Mutating a nanobody against a DUF4440 protein

The target is a DUF4440 domain-containing protein from Actinomycetes, or possibly one domain of it. Its site spans helix, strand and loop residues, mixing hydrophobic and charged side chains.

Target sequence: MADDGTEAELIALAAAWAEAIVANDAARIAAFVTEDWVLVSESGVSPGHEFLAMVGSAELTHSAMTAVGETRVRVWGDTAVLTARITNTAHYRGRRFDADEWTTDVFVRRDGRWRCAVSHYSRADDRALGPTSSLRGDVAATSAGLLSPERPRRPP

Starting nanobody: QVQLQESGGGLVQAGGSLRLSCTASGRTSSIKTSGWFRQAPGKEREFVATVMKLLGRTDYADSVKGRFTISRDNAKNTVYLQMNSLKPEDTAVYYCAATFRYTTRDLEEFDYWGQGTQVTVSS

Computed backbone of the complex, before any changes:
Amino acid sequence: MADDGTEAELIALAAAWAEAIVANDAARIAAFVTEDWVLVSESGVSPGHEFLAMVGSAELTHSAMTAVGETRVRVWGDTAVLTARITNTAHYRGRRFDADEWTTDVFVRRDGRWRCAVSHYSRADDRALGPTSSLRGDVAATSAGLLSPERPRRPP
Amino acid sequence: QVQLQESGGGLVQAGGSLRLSCTASGRTSSIKTSGWFRQAPGKEREFVATVMKLLGRTDYADSVKGRFTISRDNAKNTVYLQMNSLKPEDTAVYYCAATFRYTTRDLEEFDYWGQGTQVTVSS
Repeated sequence: MADDGTEAELIALAAAWAEAIVANDAARIAAFVTEDWVLVSESGVSPGHEFLAMVGSAELTHSAMTAVGETRVRVWGDTAVLTARITNTAHYRGRRFDADEWTTDVFVRRDGRWRCAVSHYSRADDRALGPTSSLRGDVAATSAGLLSPERPRRPP
Repeated sequence: QVQLQESGGGLVQAGGSLRLSCTASGRTSSIKTSGWFRQAPGKEREFVATVMKLLGRTDYADSVKGRFTISRDNAKNTVYLQMNSLKPEDTAVYYCAATFRYTTRDLEEFDYWGQGTQVTVSS
């Protein structure tokens, strides 16, 4: 049911949103999300306004945000779901955080505009390796999405 | 106000594993950062690991990176520290800490503390 024009529009919107994030411009970012936008992770549900406040105060910055592979788009009327593997590099109060995540963003269309209402993040799995979920992968590359395990193997 | 209670400490041989738990009560929905610190006899309390509620971002002391994993179970208001490949130098009292602020590893920014649980790693 997805319209090729709508899918292209949403992919372009997601790219512009990533550009706003890397520009560290809270006002530009806010234009891509609803007023009640939430971010969901293993640690729970966080209000989007907390993210925007951290960007606005410059305590949180992003220097890179890159899609790995293609973005999957599903559209049902005025609701769309975008799924992509996204790597990013962020700094919070000077400390670097690298992420490699499967990101699902739920967009709603109101008054002809698409805005994200929910973002859900899960750490990218190194696929079929099973219970290495306790390890955080370090994300360093914008290509292919291959990641180093967080826990290097060394003799004690 | 928040109350924190650690559990899961004990004696373990080098190379072994333990999982510490920290259960929070009170105004738990306001907690933005949870962490673990430790204090060996005669030493100052030092950072071990933190997790921020926003996006689940974690940070680790270099001495434990790759061996310890912090995680959070929001349904139980519990933060875990999975400690693998334990070494005698990991012997310490481990303290759970929490704050209503997003922060990294500065112990002075943590407002709430548990009573501590002893971890002893024998050679």

None of these binders has been made or tested; all structures and outcomes are computed. Numbering runs sequentially along each chain and follows no antibody scheme.

At the start, the binder's CDR2 loop places L54 and L55 on a hydrophobic patch of target L39, F51, M54 and Y121, while Y102 in CDR3 lies against target E50 and M54. Salt bridges join binder K32, R57, D59 and E109 to target E50, E101, R95 and R93, respectively. Each trial mutates the running best, initially this design.

What does Y102W+E109Q do? It ranks far lower, with no reliable binding pose. The mutations remove the hydroxyl that hydrogen-bonds to target E50 and the charge that pairs with target R93, and either loss could matter.

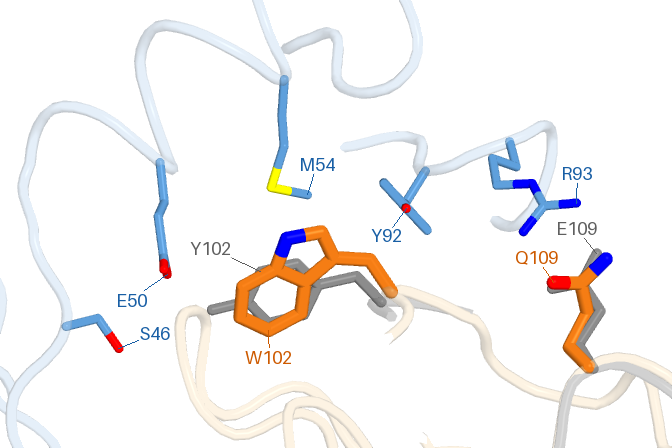
Y102W+E109Q is overlaid on the earlier pose near target E50 and R93, with old side chains gray, new ones orange and target residues blue. Only one of the repeated predictions is pictured each time, with dashes for its possible hydrogen bonds; the text counts only contacts that most of the models share.

How does G56S+T103S fare? The predicted effect is positive, making this the running best. Binder S56 keeps glycine's backbone hydrogen bond to target S41 and adds bonds along the target's S41–S43 loop, while position 103 loses its bond to target R93. A hydroxyl plausibly suits that polar loop, though the pose also shifts.

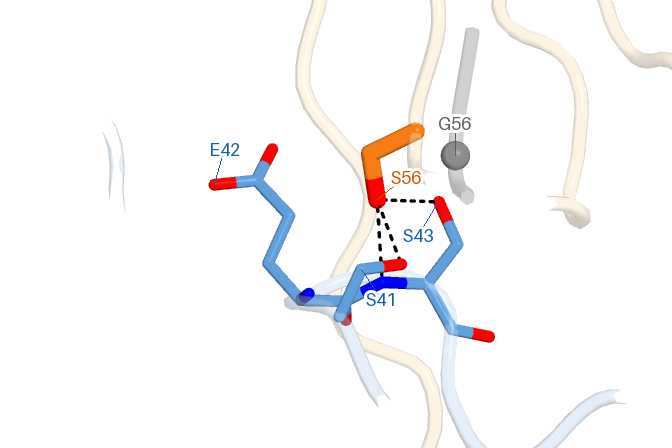
G56S is shown with target S41, E42 and S43.

What follows from S56H+T58S? It is superior by the score and is carried forward. Binder H56 rests against target E42 and S43, hydrogen-bonding to the latter, and position 58 stays peripheral. The shifted pose brings binder L55 onto target F51, so added packing may outweigh the serine bonds given up.

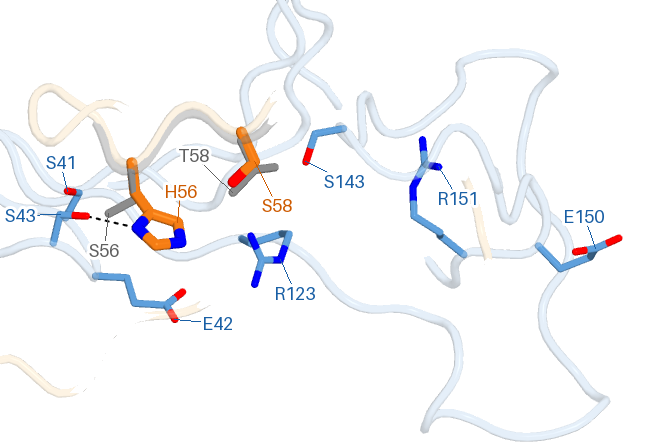
S56H+T58S is shown with target E42, S43 and R123.

What about L55F+Y102L? This pair ranks far lower and cannot be placed with confidence. Phenylalanine may crowd leucine's place against target L39, F51 and Y121, while leucine at binder position 102 lacks the hydroxyl that bonds to target E50.

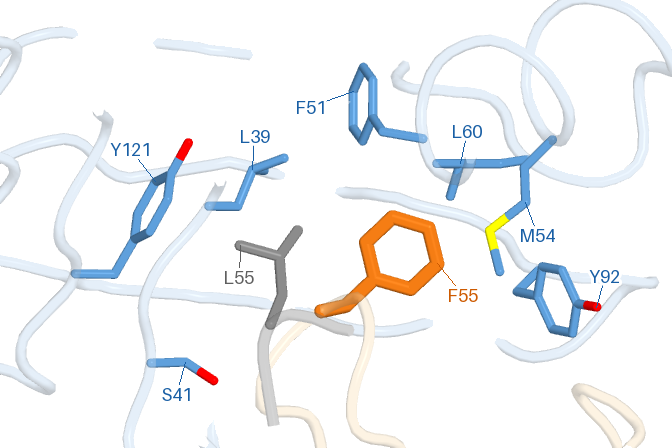
L55F is overlaid on the earlier pose near target L39, F51 and Y121.

How does H56G+R57M compare? It is inferior by the score. Glycine only grazes the target loop that histidine held. Methionine keeps contact with target F97 and adds L60 and Y92, but forfeits the salt bridge to target E101. The new packing apparently does not cover the losses.

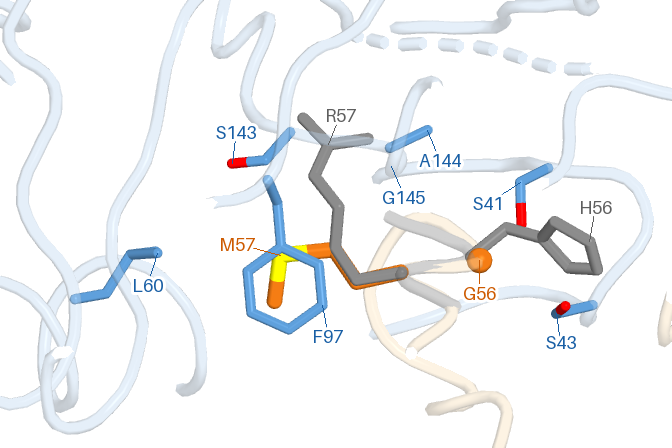
H56G+R57M is shown near target S43, L60 and F97, with the old binder overlaid on the new pose.

What happens with D59V+Y102L? The predicted effect is strongly negative, and no dependable pose emerges. Neither hydrophobic replacement can reproduce the original polar contacts, the salt bridge to target R95 and the hydrogen bond to target E50.

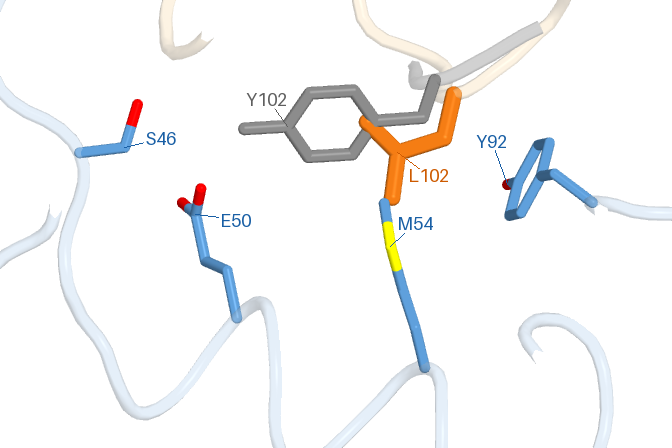
Y102L is overlaid on the earlier pose near target E50, M54 and Y92.

Where does M52N+R57L land? It ranks lower. Asparagine gives up methionine's packing against target Y92 and F97; leucine covers those rings but drops the bridge to target E101. Binder L54 and L55 also slip off target L39, so the cause is hard to assign.

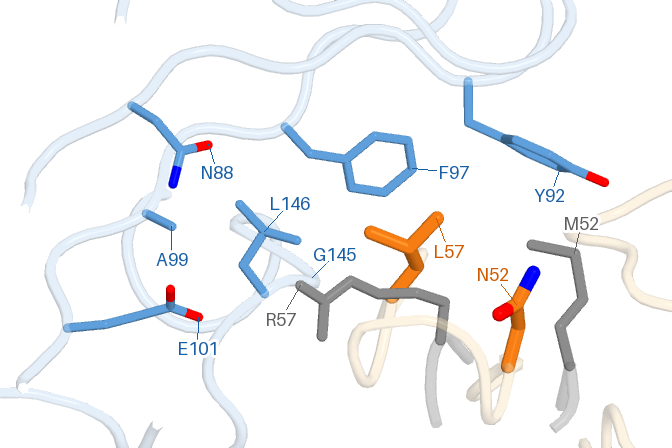
M52N+R57L is shown with target Y92, F97 and E101.

What comes of D59Q+S103W? Its predicted effect is negative. Tryptophan lies against target Y92, R95 and F97, where serine made little contact, but glutamine loses the R95 salt bridge. The shifted pose also breaks binder K32's bridge to target E50, suggesting that bulk is a poor trade for these charge pairs.

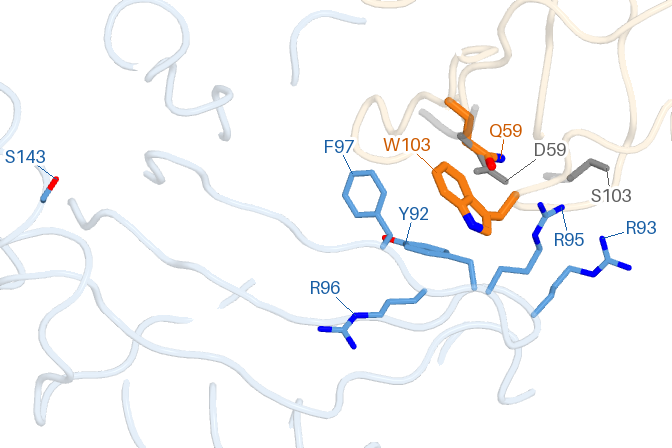
D59Q+S103W is shown with target Y92, R95 and F97.

And H56S+Y102Q? It is far inferior by the score. Serine still bonds to target S43, and glutamine still reaches target E50 and M54. However, packing against target E42, S43 and Y92 disappears, as does a backbone bond to R93. The binder's rings may supply a fit that polar groups alone cannot.

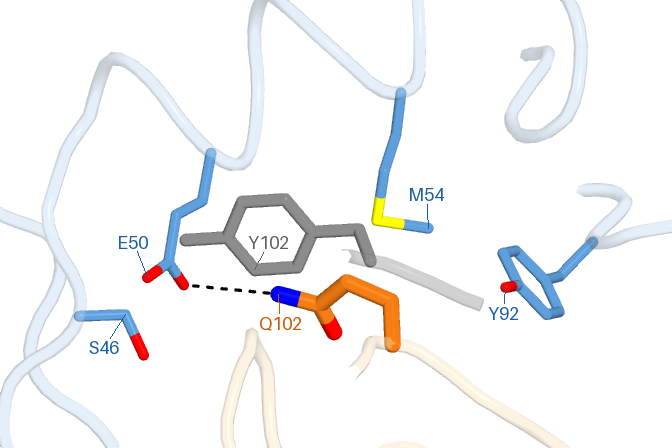
Y102Q is shown with target E50, M54 and Y92.

How does S58N+D59W turn out? It ranks much lower, leaving the pose uncertain. Binder S58 makes little contact, so the likelier cause is replacing the aspartate paired with target R95 by a large neutral ring.

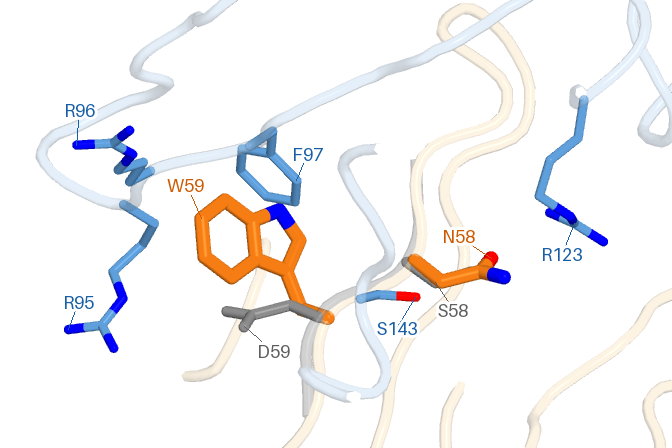
S58N+D59W is overlaid on the earlier pose near target R95 and F97.

What is the effect of K32S+R105G? The predicted effect is sharply negative, without a trustworthy pose. Serine cannot form the salt bridge from CDR1 to target E50. Glycine removes a positive charge near target R95, which might ease repulsion, but also removes the side chain resting against it.

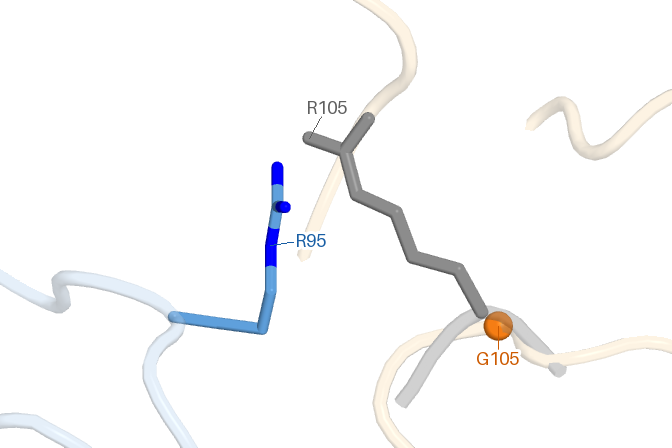
R105G is overlaid on the earlier pose beside target R95.

How does R57L+S58E do? It ranks higher and becomes the running best. Leucine trades the bridge to target E101 for packing across Y92 and F97. Glutamate pairs with target R123 despite the nearby negative E42, and the shifted pose lets binder H56 bond to R123 too. Since R57L ranks lower alongside M52N, its partner mutation appears to matter.

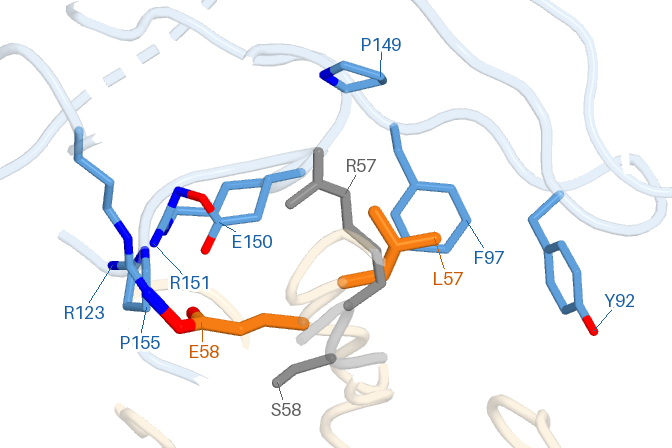
R57L+S58E is shown with target Y92, F97 and R123.

What does K53L+Y102S bring? By the score, it is inferior. Leucine keeps lysine's contact with target S43 and adds G44. Serine makes backbone bonds to target Y92 and R93 but no longer engages E50 and M54 on the target helix, probably the costlier change.

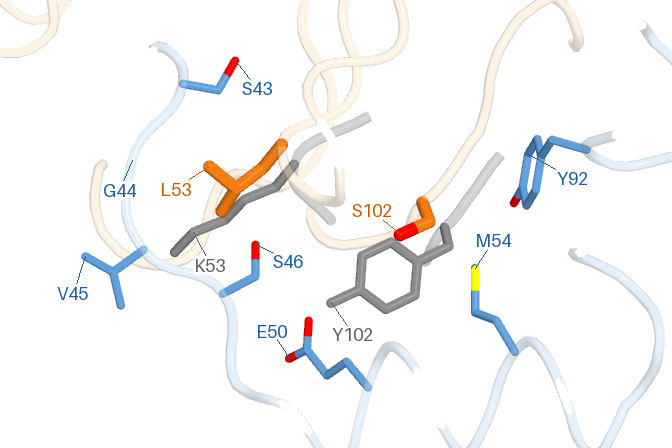
K53L+Y102S is shown with target S43, G44, E50 and M54.

What about K53A+Y102E? The predicted effect is negative. Alanine only brushes target S43. Glutamate still lies against target M54, but replaces a hydrogen bond to target E50 with a like charge that probably repels it.

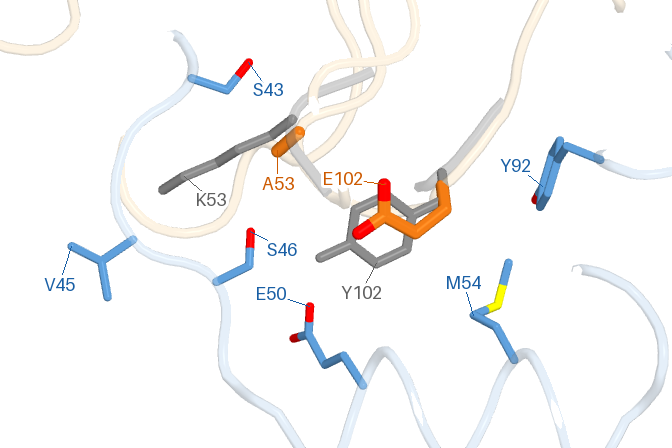
K53A+Y102E is shown with target S43, E50 and M54.

Where does H56G+L57R rank? Far lower, although both residues come from the starting design. Arginine regains the bridge to target E101 but leaves Y92, and glycine loses histidine's bonds to target S43 and R123, making just a backbone bond to S41. The old residues may fit poorly beside binder E58.

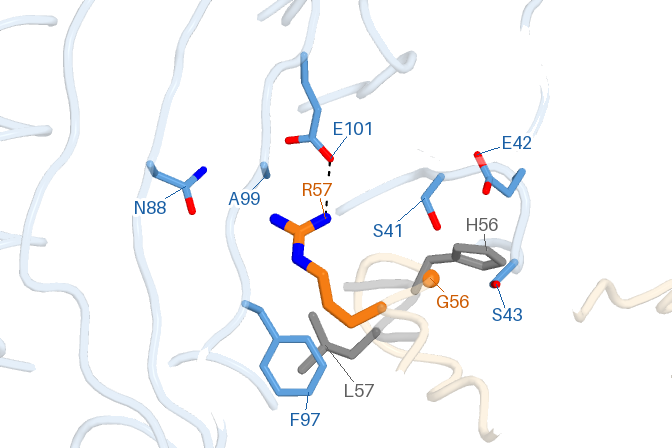
H56G+L57R is shown with target S41, S43, F97 and E101.

What happens with K32F+L55N? It is greatly inferior by the score, and its placement is unresolved. Phenylalanine cannot pair with the charge of target E50, and polar asparagine seems ill suited to leucine's place against target F51 and L60.

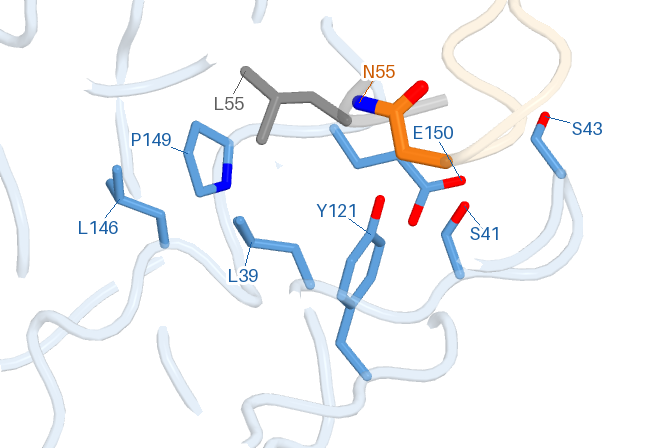
L55N is overlaid on the earlier pose near target L39, S41 and Y121.

How does H56Y+T104I compare? It ranks lower. Tyrosine hydrogen-bonds to target E42 in place of histidine's bonds to S43 and R123, while isoleucine keeps contact with target Y92 and adds R95. Histidine's particular bonds may be worth more than the extra packing.

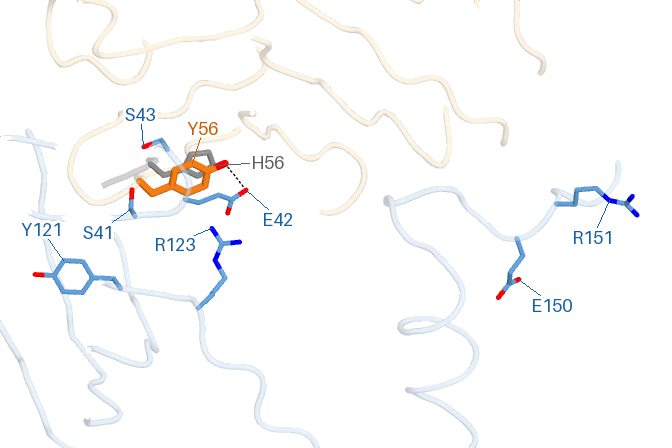
H56Y is shown with target E42, S43 and R123.

What does L55N+E58L do? Its predicted effect is negative. Asparagine only skims target F51 and L60, and leucine at binder position 58 loses the bridge to target R123. Each mutation seems to break a chemical match, one hydrophobic and one electrostatic.

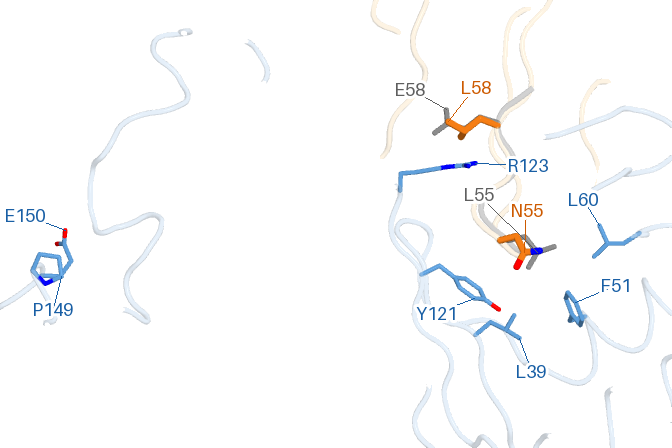
L55N+E58L is shown with target F51, L60 and R123.

The overall best carries G56H+R57L+T58E+T103S relative to the start. It ranks far higher than the start, and its interface is predicted with confidence.

Final nanobody: QVQLQESGGGLVQAGGSLRLSCTASGRTSSIKTSGWFRQAPGKEREFVATVMKLLHLEDYADSVKGRFTISRDNAKNTVYLQMNSLKPEDTAVYYCAATFRYSTRDLEEFDYWGQGTQVTVSS

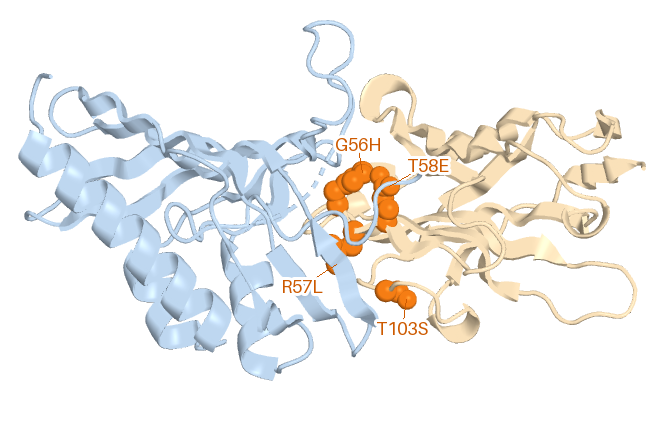
The whole final complex shows the target in pale blue, the binder in pale orange and side chains that differ from the start as orange spheres.

So what does this target want from a binder? The predictions favor a CDR2 that matches both its hydrophobic and its polar surfaces. Hydrophobic binder residues M52, L54, L55 and L57 cover target F51, M54, L60, Y92 and F97. Histidine at binder position 56 bonds to target S43 and R123, and acidic side chains at 58 and 59 pair with target R123 and R95.

Outside CDR2, they favor keeping a positive charge at binder position 32 for target E50, acids at 106 and 109 for target R93, and tyrosine at 102, whose ring and hydroxyl both engage the target helix. Because every trial changes two residues, these preferences for single positions remain inferences. The predictions weigh against replacing binder Y102, putting polar asparagine at 52 or 55, and giving up the charges at 32, 58 or 59, even in exchange for a larger side chain.